Researcher: The target is the ATPase F1/V1/A1 complex alpha/beta subunit N-terminal domain-containing protein from an Armatimonadota bacterium.

Target sequence: MVVGKIWRISGPLVIAENMKGAQVYEVVEVGDEALIGEIIGLEGDRAIIQVYEDTGGLTVGEKVVGTGKPLLPY

Starting nanobody, numbered sequentially: QVQLQESGGGLVQAGGSLRLSCAASGSDISKSLMGWYRQAPGKQRELVAVIYGSLIVYADSVKGRFTISRDNAKNTVYLQMDSLRPEDTAVYYCNALPDDDEQRDYWGQGTQVTVSS

Predicted complex (target, then binder):
């Protein structure tokens, strides 16, 4: 199970670091509130995540937890 | 400080094309996460495309129609928009997230794109 942390937040995007082992299209839980997001790209040990909920309550350094599974139907 | 200047917006008929430009100063975009976002009236700003190193990602709604590219010599990012639809009507914003120790991003002022039927 991959556990990283928020490195940057830009609009609906969250960039997480320490994401080695994560996969593109993997669903992730973002922040202490476990907002649902999807890895849309990987660059080195960083993951680019599209968050499907409002990111206004997130801060840099909050955890990002990989689910190891692709996006569920919604 | 980083400054972003968008250009290339305008009015176009459906099926047409536009090319947006985002000229950056104050930062080397080759190491920055550069993106295009759009916001229609009454809606949240949404991702259109991102370029970061060799990684390019598109929103599903524009995949196959829009192309993001970068010219490092001109420190400029482009969005080529083909097969435009009325639903693409929005203010388009350039965003830069530098790869440095600061925890901030930068936004341009936006350029209006209007697609008529």
């Amino acid at each position: 199970m991959v556990v990283g942390k928020i490195w940057r937040i830009s609009g609906p995007l969250v960039i997480a670091e320490n994401m080695k082992g994560a996969q593109v299209y993997e669903v992730v839980e973002v922040g202490d509130e476990a907002l649902i997001g999807e890895i849309i790209g990987l660059e080195g040990d960083r993951a680019i995540i599209q968050v499907y909920e409002d990111t206004g309550g997130l801060t840099v350094g909050e955890k990002v937890v990989g689910t190891g599974k692709p996006l569920l139907p919604y | 400080q980083v400054q972003l200047q968008e250009s290339g917006g305008g009015l176009v008929q459906a099926g047409g094309s536009l090319r947006l430009s985002c000229a950056a100063s104050g930062s080397d975009i080759s190491k920055s996460l550069m993106g295009w976002y759009r916001q229609a009236p009454g809606k949240q700003r949404e991702l259109v495309a991102v370029i970061y190193g060799s990684l390019i990602v598109y929103a599903d709604s524009v995949k196959g129609r829009f192309t993001i590219s970068r010219d490092n010599a001109k420190n400029t990012v482009y969005l080529q928009m083909d097969s435009l639809r009325p639903e693409d009507t929005a203010v388009y914003y350039c965003n830069a997230l530098p790869d440095d120790d600061e925890q901030r991003d930068y936004w341009g002022q936006g350029t209006q794109v209007t697609v008529s039927s």

Modeller: All structures and outcomes here come from computer predictions, not from measurements.

Researcher: The first trial is V57I. The binder's Val57, in CDR2, packs against the target's Ile40. Is the variant predicted to bind more strongly?

Modeller: No, it appears comparable. The longer isoleucine also reaches the target's Ile48, to no clear benefit. The starting design remains the incumbent.

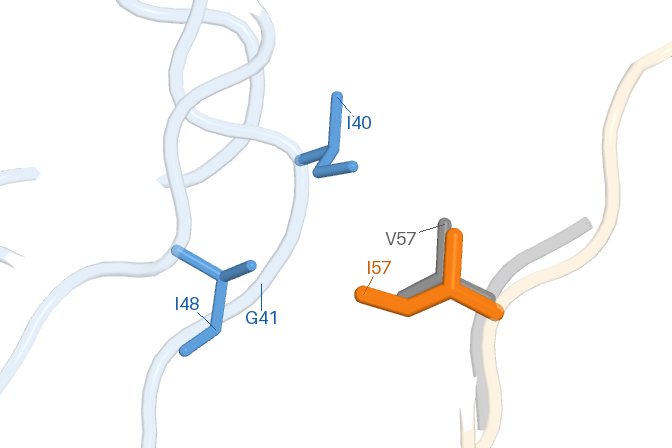
V57I beside target Ile40, Gly41 and Ile48, with the old side chain gray, the new one orange and target residues blue. The close-ups each come from a single predicted structure, whose polar contacts are dashed; the text follows the consensus of the predictions, so the two can differ.

Researcher: The binder's Leu55, also in CDR2, rests on target Gly41 and Ile48. Is binding gained or reduced with L55S?

Modeller: Neither; it's predicted to be unchanged. Serine hydrogen-bonds to the backbone of target Leu42, and its own backbone bonds to Glu43. These bonds may offset lost packing, including framework contacts with target Pro12 and Leu13.

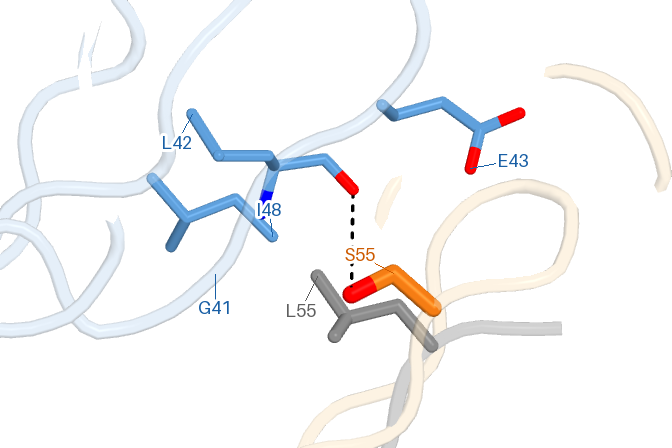
L55S with target Gly41, Leu42, Glu43 and Ile48.

Researcher: In CDR3, Asn95 hydrogen-bonds to target Ser10. What's the verdict on N95G?

Modeller: Neutral, with predicted binding unchanged. Glycine loses that bond, but binder Leu97 settles against Ser10 and the backbone of binder Pro98 bonds to target Arg8, perhaps compensating.

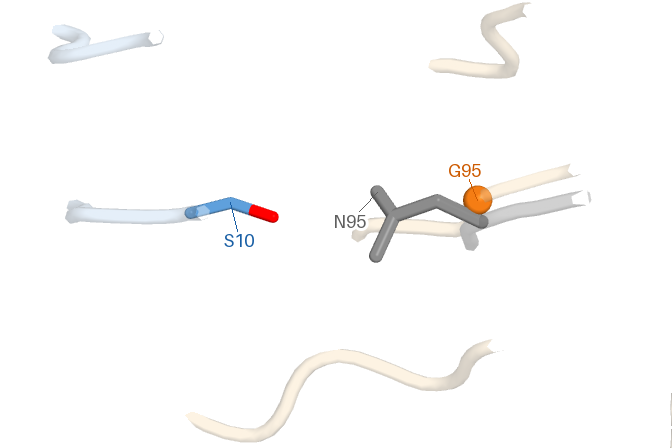
N95G near target Ser10.

Researcher: Is N95Y, replacing that same partner of target Ser10, predicted to bind more strongly?

Modeller: No, it appears to bind more weakly. The variant has no reliable placement on the target. Since glycine is tolerated, the ring's bulk is a likelier cause than the missing bond.

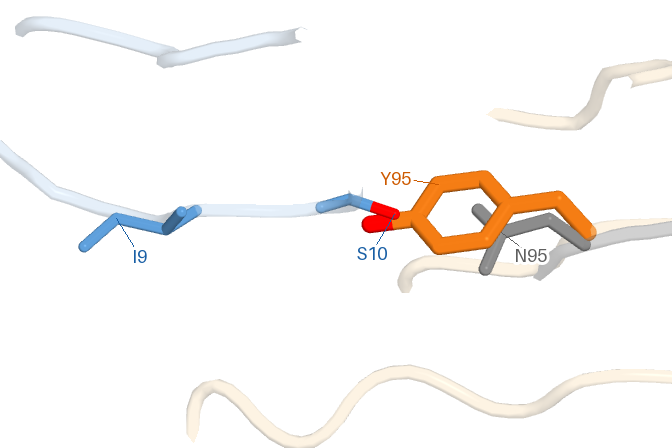
N95Y laid onto the incumbent's pose, with target Ile9 and Ser10.

Researcher: CDR3's Pro98 only grazes target Arg8. Is binding gained or reduced with P98L?

Modeller: Neither, in the prediction. Leucine's backbone bonds to Arg8, while binder Leu97 and Asp99 reach target Ile15 and Trp7, respectively. The extra contacts bring no evident advantage.

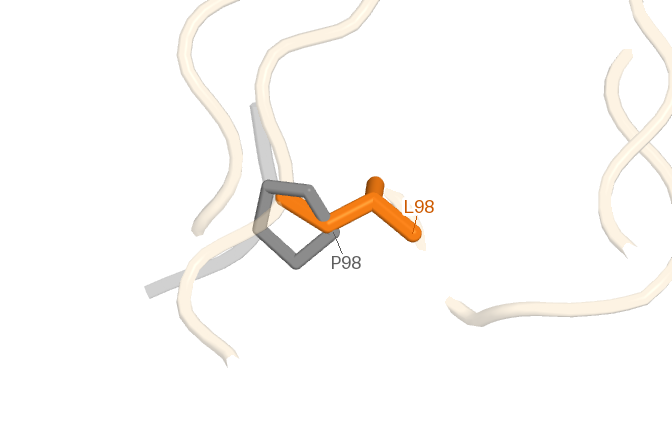
P98L, with no target residue close enough to be drawn.

Researcher: Binder Val57 packs on target Ile40, and Asp101 in CDR3 brushes target Arg8. What's the verdict on V57S with D101Y?

Modeller: Neutral; modelled binding holds steady. Serine trades packing for a hydrogen bond to Ile40's backbone, and the tyrosine stays peripheral. Their separate effects are unknown.

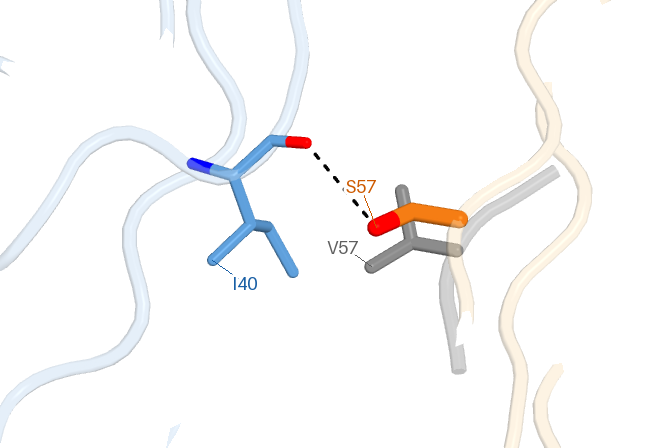
V57S beside target Ile40.

Researcher: CDR2's Val50 makes only glancing contact with target Leu13. Is V50Y predicted to bind more strongly?

Modeller: No, it appears weaker, and its binding position is uncertain. There is probably too little room for an aromatic ring here.

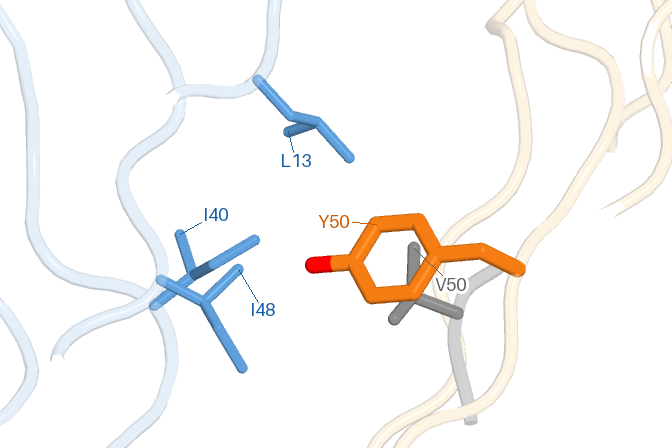
V50Y with target Leu13, Ile40 and Ile48.

Researcher: Back to binder Asn95 and its bond to target Ser10. Is binding gained or reduced with N95L?

Modeller: Neither; predicted binding is similar. Leucine just skims target Ser10 and Leu13, while binder Leu97 gains contacts and Asp100 loses its bond to target Arg8. Position 95 seems to accept small or medium residues. The starting design is still the incumbent.

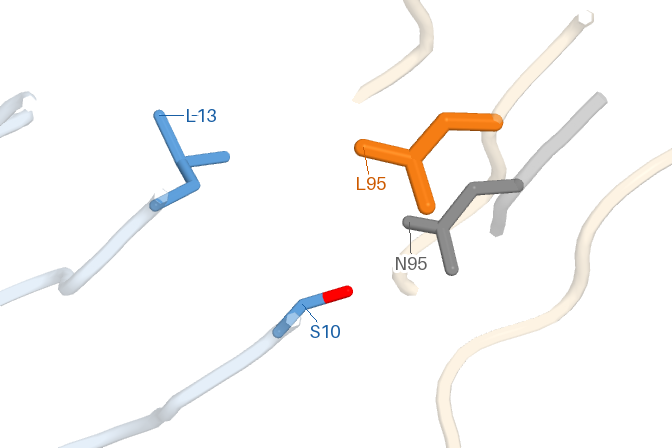
N95L with target Ser10 and Leu13.

Researcher: CDR2's Tyr52 lies against target Glu43 and Ile48 and hydrogen-bonds to Arg46. What's the verdict on Y52N?

Modeller: Favourable: predicted binding improves, making this the incumbent. Asparagine's amide hydrogen-bonds to Glu43. In the framework, Leu47 leaves target Leu13 for Ile40 and Gln50, and Lys63 bonds to target Tyr25. Some other contacts go, but removing the ring may let the nanobody seat itself better.

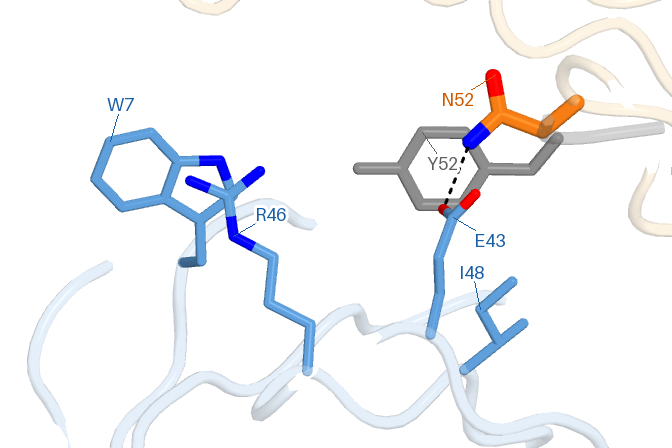
Y52N with target Trp7, Glu43, Arg46 and Ile48.

Researcher: CDR1's Leu33 now sits at the fringe of target Leu13, Ile15 and Ile48. Is L33M predicted to bind more strongly?

Modeller: Yes, it appears to, and the change joins Y52N in the incumbent. Methionine packs against Ile15, and binder Leu55 gains contact with target Glu43. A longer, flexible side chain plausibly reaches this hydrophobic patch more easily.

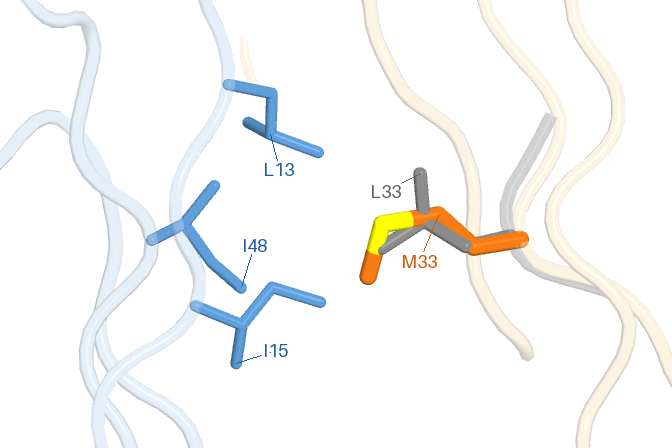
L33M with target Leu13, Ile15 and Ile48.

Researcher: CDR2's Ser54 has no lasting target contact, while Val57 rests on target Ile40. Is binding gained or reduced with S54D plus V57I?

Modeller: Neither; it's computed to be about level. The aspartate finds no partner. Isoleucine again adds target Ile48, as does binder Met33, but the pair isn't kept.

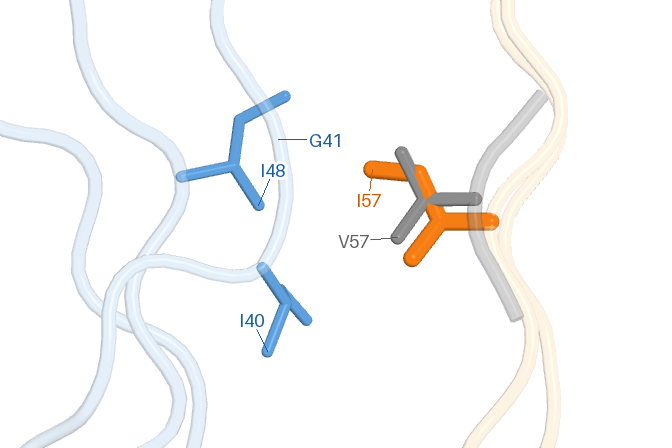
V57I with target Ile40, Gly41 and Ile48.

Researcher: Binder Met33 packs on target Ile15, and Pro98's backbone now bonds to target Arg8. What's the verdict on M33L with P98V?

Modeller: Unfavourable, with weaker predicted binding. Valine keeps the backbone bond, but leucine makes only marginal contact. Undoing the earlier gain at 33 could explain this, though valine may contribute.

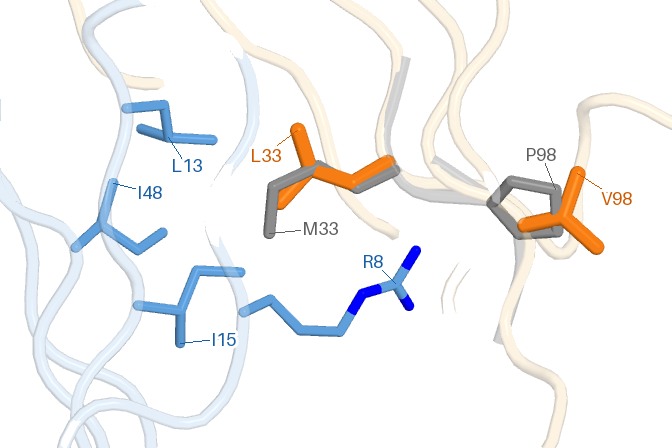
M33L and P98V with target Arg8, Leu13, Ile15 and Ile48.

Researcher: CDR3's Leu97 packs against target Arg8 and Ser10. Is L97E predicted to bind more strongly?

Modeller: No, it appears far weaker, with no dependable docking arrangement. Glutamate might seem a match for Arg8, but it probably puts a charge where nonpolar packing is needed.

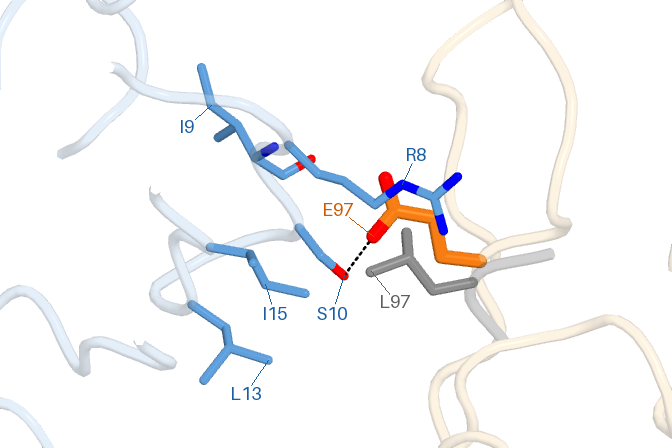
L97E with target Arg8, Ile9, Ser10, Leu13 and Ile15.

Researcher: In CDR3, Asp100 grazes target Arg8, while Asp105 packs against and hydrogen-bonds to target Ser10. Is binding gained or reduced with D100E plus D105T?

Modeller: Greatly reduced, by prediction, and the complex can't be placed with confidence. Threonine lacks the carboxylate that suits Ser10's hydroxyl, so it is the likelier cause, but this trial can't separate the changes.

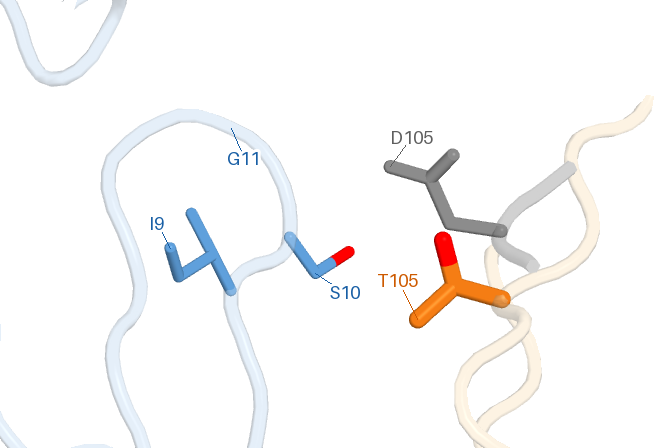
D105T with target Ile9, Ser10 and Gly11.

Researcher: Binder Leu97 rests on target Arg8 and Ser10, and Pro98 bonds to Arg8 through its backbone. What's the verdict on L97F with P98I?

Modeller: Unfavourable, with much weaker predicted binding. Phenylalanine packs on target Trp7, Arg8 and Ile15 but leaves Ser10. Isoleucine has no steady contact, and binder Asn95 loses its Ser10 bond. Either change might displace the loop. The incumbent still carries just Y52N and L33M.

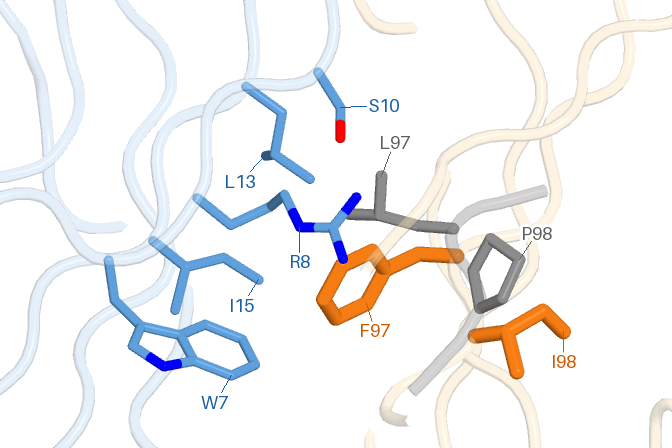
L97F and P98I with target Trp7, Arg8, Ser10, Leu13 and Ile15.

Researcher: CDR2's Gly53 makes no consistent target contact, and Val57 packs on target Ile40. Is G53E with V57I predicted to bind more strongly?

Modeller: Yes, it appears stronger, and both enter the incumbent. Isoleucine adds target Ile48, while glutamate has no stable partner. Binder Ser54 now bonds to target Glu43, Asp99 forms a salt bridge with target Arg46, and Asp100's backbone bonds to target Arg8. Binder Met33 loses target Ile15. V57I brought no gain earlier, so Glu53 may help indirectly by reshaping CDR2, but no trial isolates it.

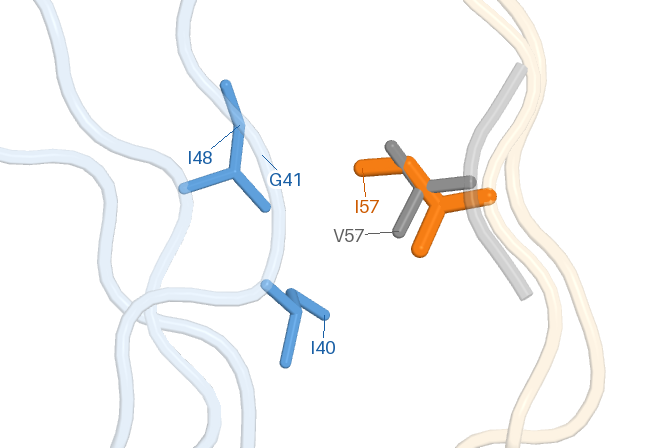
V57I beside target Ile40, Gly41 and Ile48.

Researcher: With binder Asp100 now bonded to target Arg8 through its backbone, is binding gained or reduced with D100E?

Modeller: Neither; predicted binding is comparable, so the incumbent stays. Glutamate loses that bond and the Asp99 salt bridge disappears, while binder Arg104's backbone takes up Arg8. This tolerance points further toward D105T in the earlier pair, although the background differs.

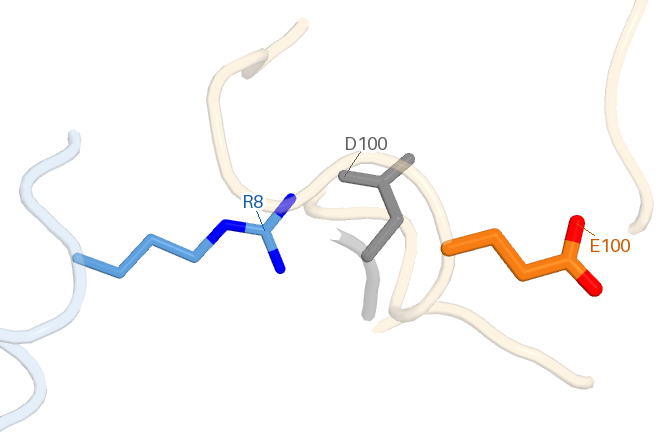
D100E near target Arg8.

Researcher: Which design is best overall?

Modeller: The one carrying L33M, Y52N, G53E and V57I. It is predicted to bind far better than the start, with moderate confidence in its interface.

Final sequence: QVQLQESGGGLVQAGGSLRLSCAASGSDISKSMMGWYRQAPGKQRELVAVINESLIIYADSVKGRFTISRDNAKNTVYLQMDSLRPEDTAVYYCNALPDDDEQRDYWGQGTQVTVSS

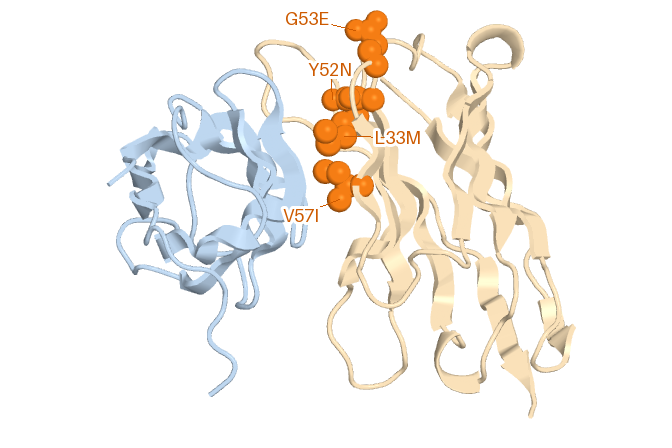
The final complex, with the target pale blue, the binder pale orange and side chains that differ from the start as orange spheres.

Researcher: What does this target want from a binder?

Modeller: Along the target's Trp7 to Ser10 stretch, the predictions favour CDR3 keeping nonpolar leucine at 97 and probably aspartate at 105, both against Ser10, with Gln103 contacting Trp7, Arg8 and Val60.

In CDR2, they favour small polar side chains facing target Glu43, as Asn52 and Ser54 provide. Binder Ile57 and framework Leu47 cover target Ile40, although position 57 appears tolerant. Glu53 is favoured alongside Ile57 without a direct contact to explain it. Methionine is preferred to leucine at binder position 33, though its contact with target Ile15 doesn't persist.

They disfavour tyrosine at binder positions 50 and 95, glutamate at 97, and the pairs L97F with P98I and D100E with D105T. Added contacts alone often leave predicted binding unchanged, so the fit of the whole loop seems to matter more.